Engineer: The target is a bacterial ACT domain-containing protein, or possibly one domain of it: IDPLLLGKVVTHGLAAAGRYLALRVILPDTPGGLASLLILVADAGANVIDVAHARTSPRLNMDEVEVHLQLATRGPEHATDVLARLAAAGYATSLMPDRWIE

The starting minibinder is: NPPLPGETPEERRQRLNLYEDVIDIARAARRSLRDYRRLRHSAKGEFFRDRLQKWLIIVKGAYKSLAESPPTPRARRLLRRLERLIRAMERALQ

Co-folded model of the target and the binder:
């Protein structure tokens, strides 16, 4: 666990070390959906570097919202754990290119 | 939280969900601020600072979404609470 390194490492360095995770998450139209997602990520130990909310997409059902997350993790094992926790909670996720900027 | 003039049931549900999202985000952001204030001088201070910086971005995004919603008395009260929270977070990060 290296929280000090997260504070001093640029996004490029995190990616090179396998500590960067960029996700697209589809949220249902449910009460507290966004807060629940962010809390789950925080509880999994990932640091939220950036978040972007995409409310409409041609690929989405009418009652869904798309959120883009950039996370700092402790490494590939931790990233796998974060993805597993999201899946277990019922979130549909996909990996994103490292070019998403808010 | 009665329906607004011309508001469909779906629009009302979406509006109420937004208020709940804002409340939840503000609560989590306040926890992050409290943790940073307690631990800023510890060996882990930089980690908590980075986390707080990310929460500040999230809260500002939530503020924008709420400000774009219908200007109800509840929305106005929540906006004022978010403004105070943002100011506190910015002050702590100075």
């Amino acid at each position: 666990i290296d929280p000090l390194l997260l504070g001093k490492v640029v996004t490029h360095g995190l990616a090179a070390a396998g500590r960067y995770l960029a996700l697209r998450v589809i949220l249902p139209d449910t009460p507290g959906g966004l807060a629940s997602l962010l809390i789950l990520v925080a509880d999994a130990g990932a640091n939220v570097i950036d978040v972007a909310h995409a409310r409409t997409s041609p690929r989405l059902n009418m009652d869904e919202v798309e959120v883009h997350l950039q996370l700092a993790t402790r490494g590939p094992e931790h990233a796998t754990d974060v993805l597993a926790r999201l899946a277990a909670a019922g979130y549909a996720t996909s990996l994103m290119p490292d070019r998403w900027i808010e | 939280n009665p329906p607004l003039p011309g508001e469909t049931p779906e629009e009302r549900r979406q509006r109420l969900n937004l208020y709940e999202d804002v409340i939840d985000i503000a609560r989590a952001a306040r926890r992050s601020l409290r943790d940073y204030r307690r631990l800023r001088h510890s060996a882990k201070g930089e980690f908590f600072r980075d986390r707080l910086q990310k929460w500040l971005i999230i809260v500002k995004g939530a503020y924008k979404s709420l400000a774009e919603s219908p200007p109800t008395p509840r929305a106005r009260r929540l906006l004022r609470r978010l403004e105070r929270l943002i100011r506190a977070m910015e002050r702590a990060l100075q």

Analyst: Nothing here is measured; all structures and effects on binding are a model's predictions.

Engineer: What would you expect from L18F, in the binder's first helix? Leu18 has no dependable contacts, since the starting design has no settled position on the target.

Analyst: Roughly unchanged predicted binding. The mutant cannot be placed reliably either, so a larger hydrophobic side chain here seems to provide no anchor. Leu18 stays.

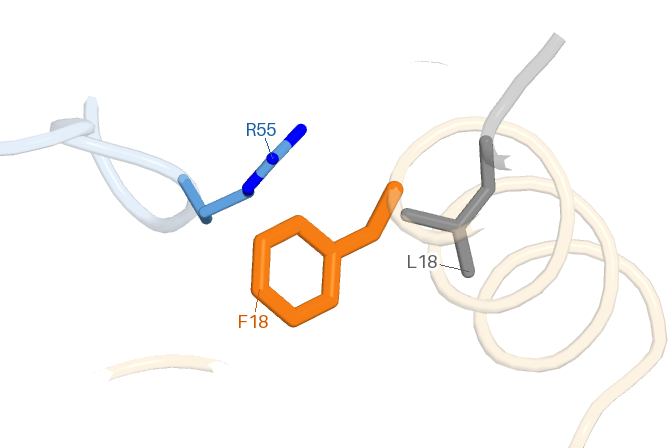
L18F with target Arg55, showing the old side chain in gray, the new in orange and the target's residues in blue. Only one of the repeated predictions is pictured each time, with dashes for its possible hydrogen bonds; a bond that most other predictions lack is treated as absent in the text.

Engineer: Would G61N with S65I destabilise the complex? Both are in the second helix, and neither Gly61 nor Ser65 has an established partner.

Analyst: No, the model suggests it is stabilised, and the binder now has a defined position. Asn61 rests against target Asp50 and Val51 and hydrogen-bonds to the Val51 backbone, while Ile65 packs against Val51. An amide and a branched hydrocarbon plausibly suit this strand's exposed backbone and nonpolar side chain, though their contributions cannot be separated. This mutant becomes the parent sequence.

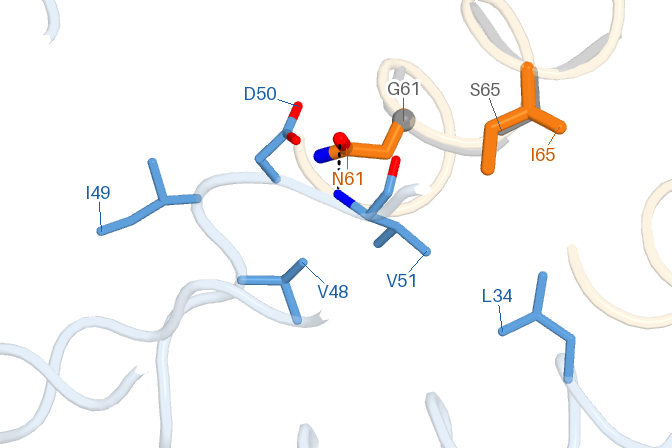
G61N and S65I near target Asp50 and Val51, with the old binder laid onto the new pose.

Engineer: Is Q14M a stronger or weaker binder than the parent sequence? Gln14, in the first helix, lies against target Val65.

Analyst: Much weaker, as predicted, with no reliable placement. Methionine would seem a reasonable neighbour for valine, so that contact does not explain the loss.

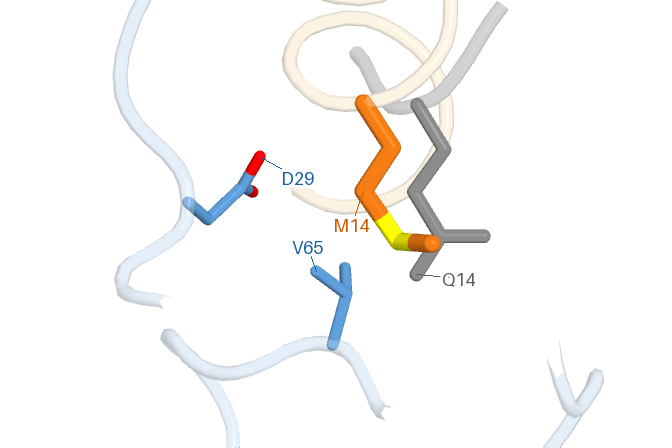
Q14M with target Asp29 and Val65.

Engineer: What about D21P? Asp21, also in the first helix, hydrogen-bonds to the target backbone from Gly32 through Ala35 and leans on Gly32 and Leu34.

Analyst: Expect far weaker binding, with no clear docking position. A target helix begins there, and aspartate probably caps its free backbone NH groups. Proline cannot do that and may also distort the binder's helix.

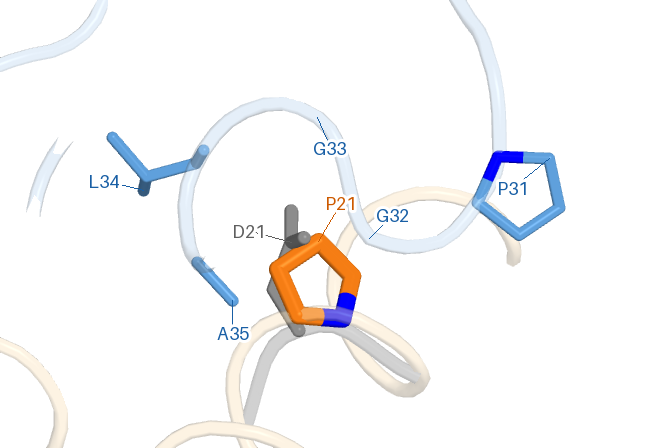
D21P laid onto the earlier pose, beside target Gly32 through Ala35.

Engineer: Would N17D with K64Y destabilise the complex? Asn17 hydrogen-bonds to the side chain and backbone of target Asp29 and packs against Thr30 and Pro31. Lys64 forms a salt bridge with target Asp50.

Analyst: Yes, severely, in the prediction, and the placement becomes uncertain. One mutation puts a negative charge beside Asp29 and the other removes the partner of Asp50. Either could be responsible.

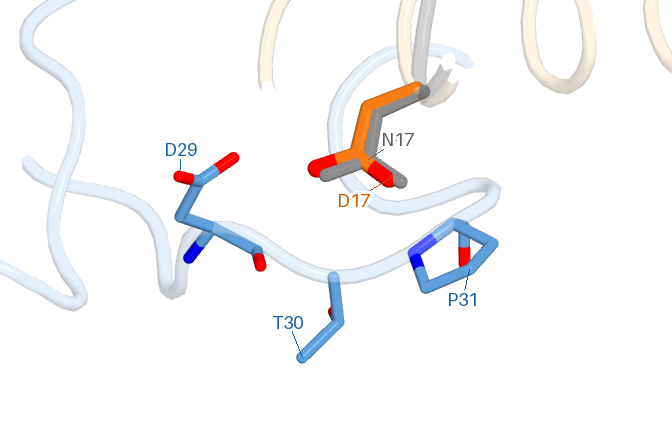
N17D laid onto the earlier pose, near target Asp29, Thr30 and Pro31.

Engineer: Is I57N stronger or weaker? Ile57, in the second helix, only grazes target Val48.

Analyst: Much stronger, by the model's estimate. Asn57 merely brushes target Asn47 and Val48, so the contacts do not account for the gain. A polar residue may simply suit this edge of the interface. I57N joins the parent sequence.

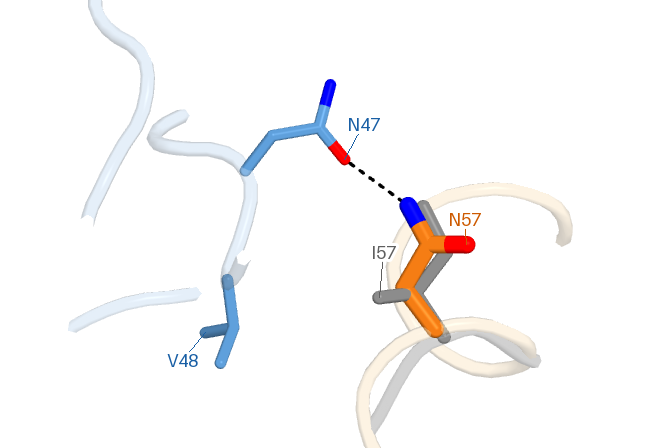
I57N with target Asn47 and Val48.

Engineer: What would you expect from E10M with I25V, both in the first helix? Glu10 lightly touches target Asp29 and Met62, and Ile25 packs against target Ala35.

Analyst: Far weaker predicted binding. Met10 skims only Met62, and Val25 still meets Ala35. The shorter valine may fill the space less well, but these small contact changes leave the cause unclear.

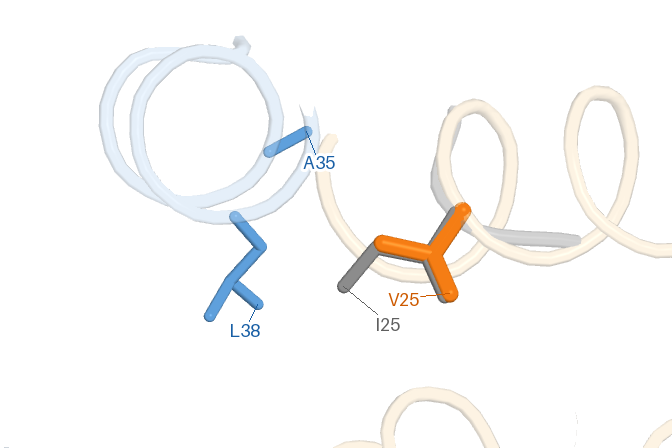
I25V with target Ala35 and Leu38.

Engineer: Would D21H destabilise the complex? It replaces the aspartate bonded to the target's Gly32 to Ala35 backbone.

Analyst: Yes, the computed loss is large, and no dependable arrangement remains. Histidine is bulkier and lacks the negative charge. Together with the proline result, this suggests that the start of the target helix needs a compact carboxylate.

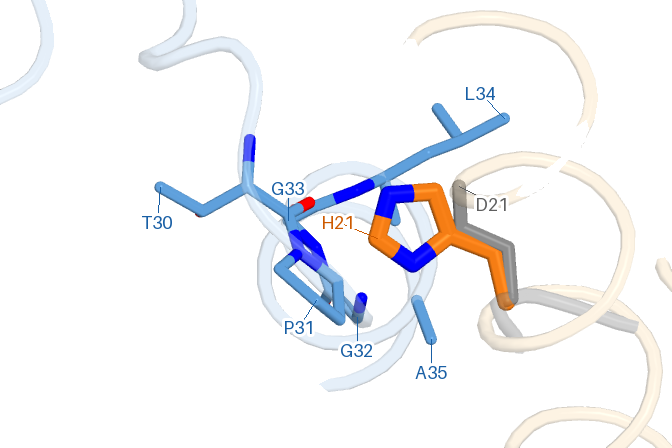
D21H laid onto the earlier pose, near target Thr30 through Ala35.

Engineer: Is N57P with I65S stronger or weaker? Asn57 brushes target Asn47 and Val48, and Ile65 rests on target Val51.

Analyst: Predicted to be much weaker, without a settled position. Proline could kink the second helix, and serine gives up the hydrophobic packing. The pair does not show which matters more.

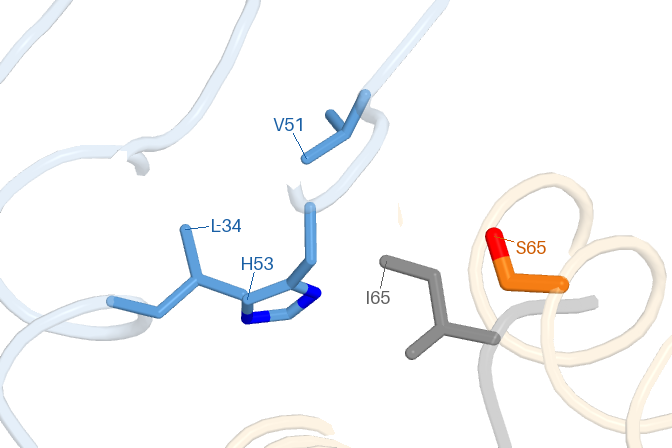
I65S with target Leu34, Val51 and His53.

Engineer: What would you expect from E10S alone, given Glu10's faint contact with target Asp29 and Met62?

Analyst: About the same predicted binding, so Glu10 stays. Ser10 grazes the same residues, and the acid appears dispensable. That casts some suspicion on I25V in the earlier pair, although methionine at position 10 could behave differently from serine.

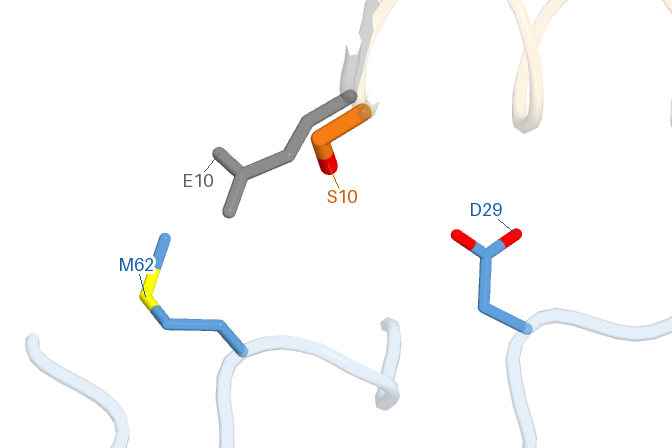
E10S with target Asp29 and Met62.

Engineer: Would K64Y by itself destabilise the complex? Lys64 is the salt-bridge partner of target Asp50.

Analyst: Yes, substantially, the model says. Tyr64 makes no lasting contact with the target, and losing the charge pair is the likely reason. This mutation could have been enough to explain the earlier loss with N17D.

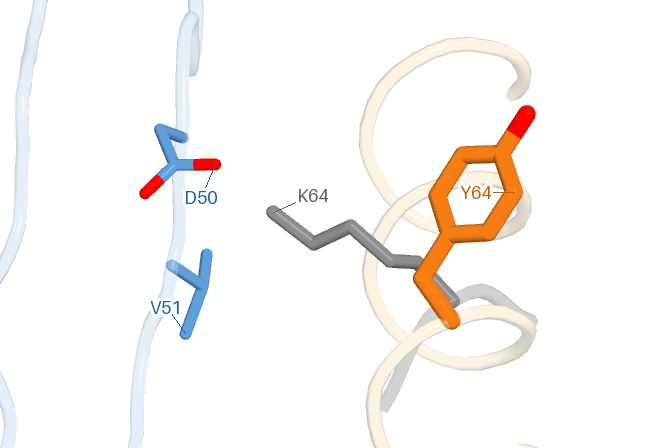
K64Y with target Asp50 and Val51.

Engineer: Is N61H stronger or weaker? Asn61 sits against target Asp50 and Val51, hydrogen-bonding to the latter's backbone.

Analyst: Far weaker in the prediction, and no longer reliably docked. Histidine can form hydrogen bonds too, but its ring probably cannot match the small amide's fit against the strand.

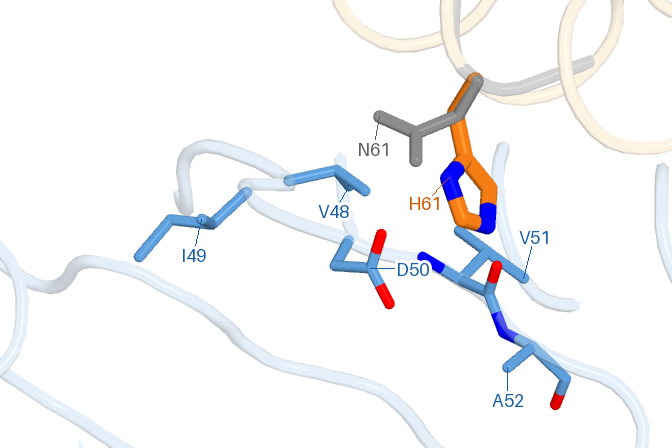
N61H laid onto the earlier pose, along target Val48 through Ala52.

Engineer: What would you expect if Lys64, paired with target Asp50, took the mutation K64L?

Analyst: Expect weaker binding, though the drop is smaller than with tyrosine. Leu64 also finds no steady partner. Both uncharged replacements lose ground, which points to the positive charge as the useful feature.

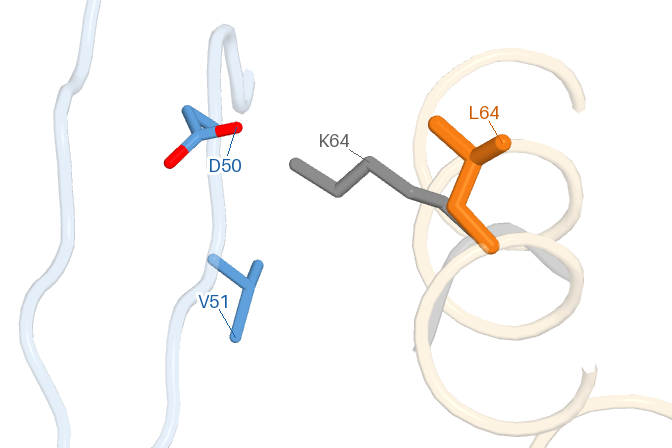
K64L with target Asp50 and Val51.

Engineer: Would D24T destabilise the complex? Asp24, in the first helix, lies against target Ala35.

Analyst: Yes, the modelled complex is much less stable and its geometry uncertain. That packing alone hardly explains it. Threonine's branching may strain the binder helix, or the negative charge may help near the start of the target helix.

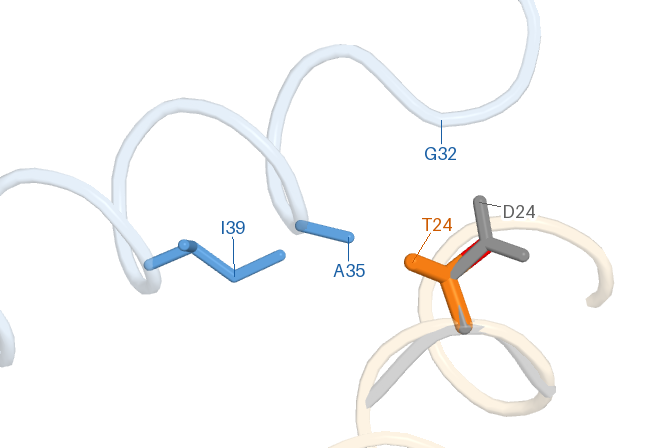
D24T laid onto the earlier pose, near target Gly32, Ala35 and Ile39.

Engineer: Is R13W stronger or weaker? Arg13, in the first helix, packs against target Asp29, forms a salt bridge with it and hydrogen-bonds to the backbone of target Met62.

Analyst: Much weaker, as modelled, with no trustworthy placement. Tryptophan is large, but it presumably lacks the charge and flexible reach needed to engage both target loops.

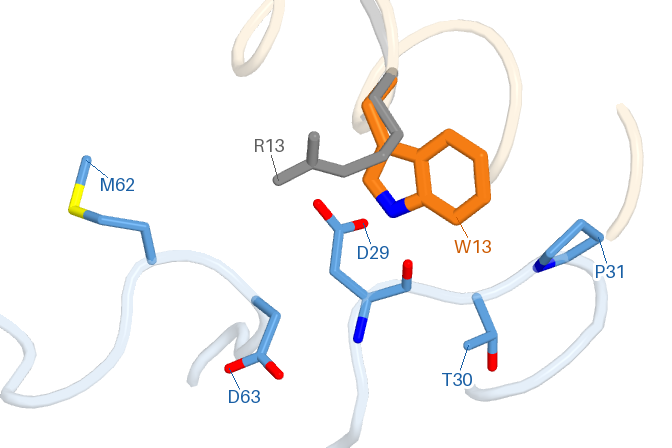
R13W laid onto the earlier pose, near target Asp29, Met62 and Asp63.

Engineer: What would you expect from R13N with I25W? Arg13 links target Asp29 and Met62, while Ile25 meets target Ala35.

Analyst: Far weaker predicted binding. The binder sits differently, with Asn13 making no consistent contact and Trp25 packing against target Leu34, Ala35, Leu38 and Val51. The lost salt bridge, the ring's bulk or both may be responsible. Touching more of the target is evidently no guarantee of a better fit.

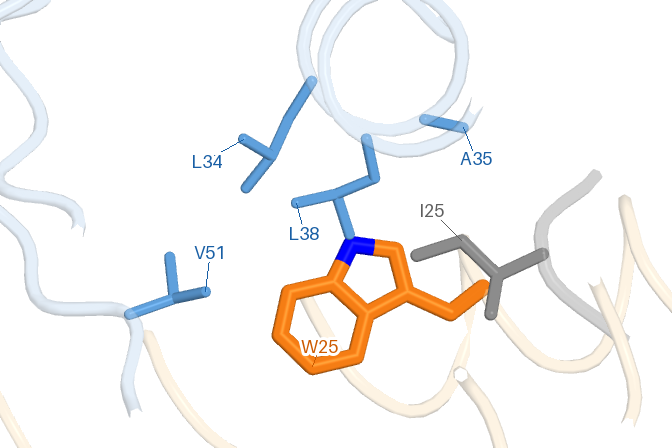
I25W with target Leu34, Ala35, Leu38 and Val51.

Engineer: Would K54R destabilise the complex? Lys54, in the second helix, lies along target Gly45, Ala46 and Asn47.

Analyst: No, it is predicted to be stabilised. Arg54 keeps the packing against Gly45 and Asn47 and adds a hydrogen bond to the backbone of target Ala42. Its longer side chain probably reaches a free carbonyl at the end of the target helix. K54R is carried into the parent sequence.

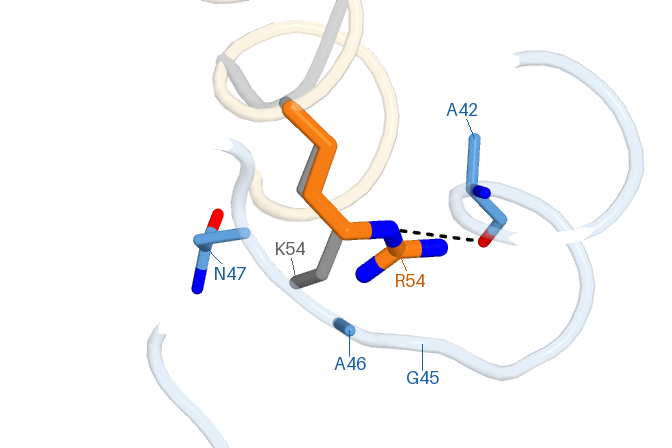
K54R with target Ala42, Gly45, Ala46 and Asn47.

Engineer: Is N17L stronger or weaker? Asn17 hydrogen-bonds to target Asp29 and packs against Thr30 and Pro31.

Analyst: Much weaker, the model predicts. Leu17 packs against that loop but cannot make the hydrogen bonds, which probably set the binder's alignment. Binder Ala28 gains contact with target Ile39, but binder Glu10 now sits close to the like-charged Asp29. The binder also loses Gln14's packing against Val65, Glu20's against Pro31, and a hydrogen bond from Lys64 to the Val51 backbone.

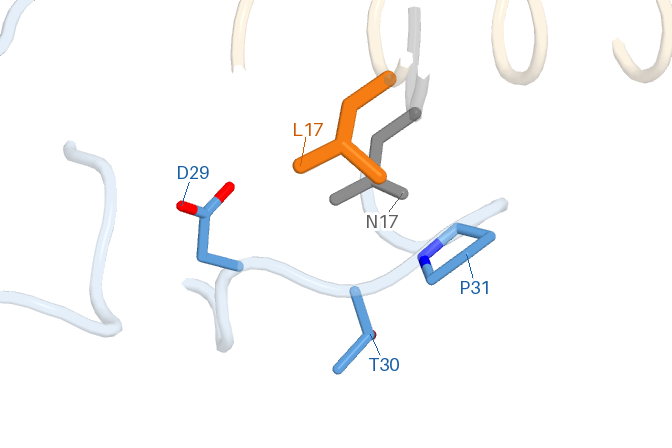
N17L with target Asp29, Thr30 and Pro31.

Engineer: What would you expect from N17S, replacing that same asparagine at the target's Asp29 to Pro31 loop?

Analyst: Expect much weaker binding. Ser17 only skims the loop, and binder Gln14 loses contact with target Val65. Leucine has the size without the polarity, and serine the polarity without the reach, so the position seems to need both.

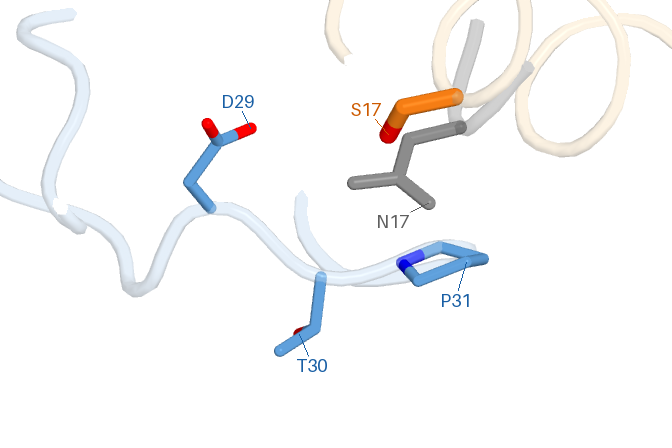
N17S with target Asp29, Thr30 and Pro31.

Engineer: Which design is best overall?

Analyst: The one carrying K54R, I57N, G61N and S65I. It has a confidently modelled interface and is predicted to bind far better than the starting design. Its sequence is: NPPLPGETPEERRQRLNLYEDVIDIARAARRSLRDYRRLRHSAKGEFFRDRLQRWLNIVKNAYKILAESPPTPRARRLLRRLERLIRAMERALQ

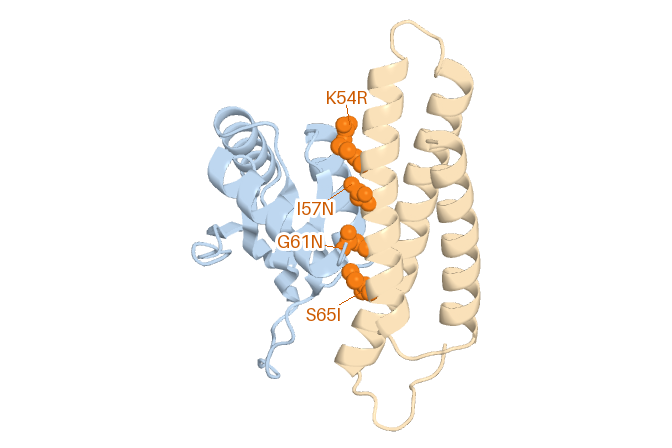
The final complex, with the target pale blue, the binder pale orange and side chains that differ from the start as orange spheres.

Engineer: So what does this target want from a binder?

Analyst: The predictions favor polar groups fitted closely to its exposed backbone and acidic residues. On the binder's first helix, that means positively charged Arg13 and the amide of Asn17 at target Asp29, and the carboxylate of Asp21 at the start of the target helix. Gln14, Asp24 and Ile25 are best kept, though the reasons are less clear.

On the second helix, they favor Arg54 reaching the target's Ala42 backbone, a small amide at position 61 for the Val51 backbone, and Lys64 opposite Asp50. Asparagine is preferred to isoleucine at peripheral position 57. Hydrophobic packing comes from binder Trp55 against target Ile39 and Ala42, Ile58 against Leu38 and Val48, and Ile65 against Val51, though none of these was varied alone.

They argue against removing either salt bridge, putting proline within the helices, or trading the fitted polar side chains for rings, hydrocarbons or groups too short to reach.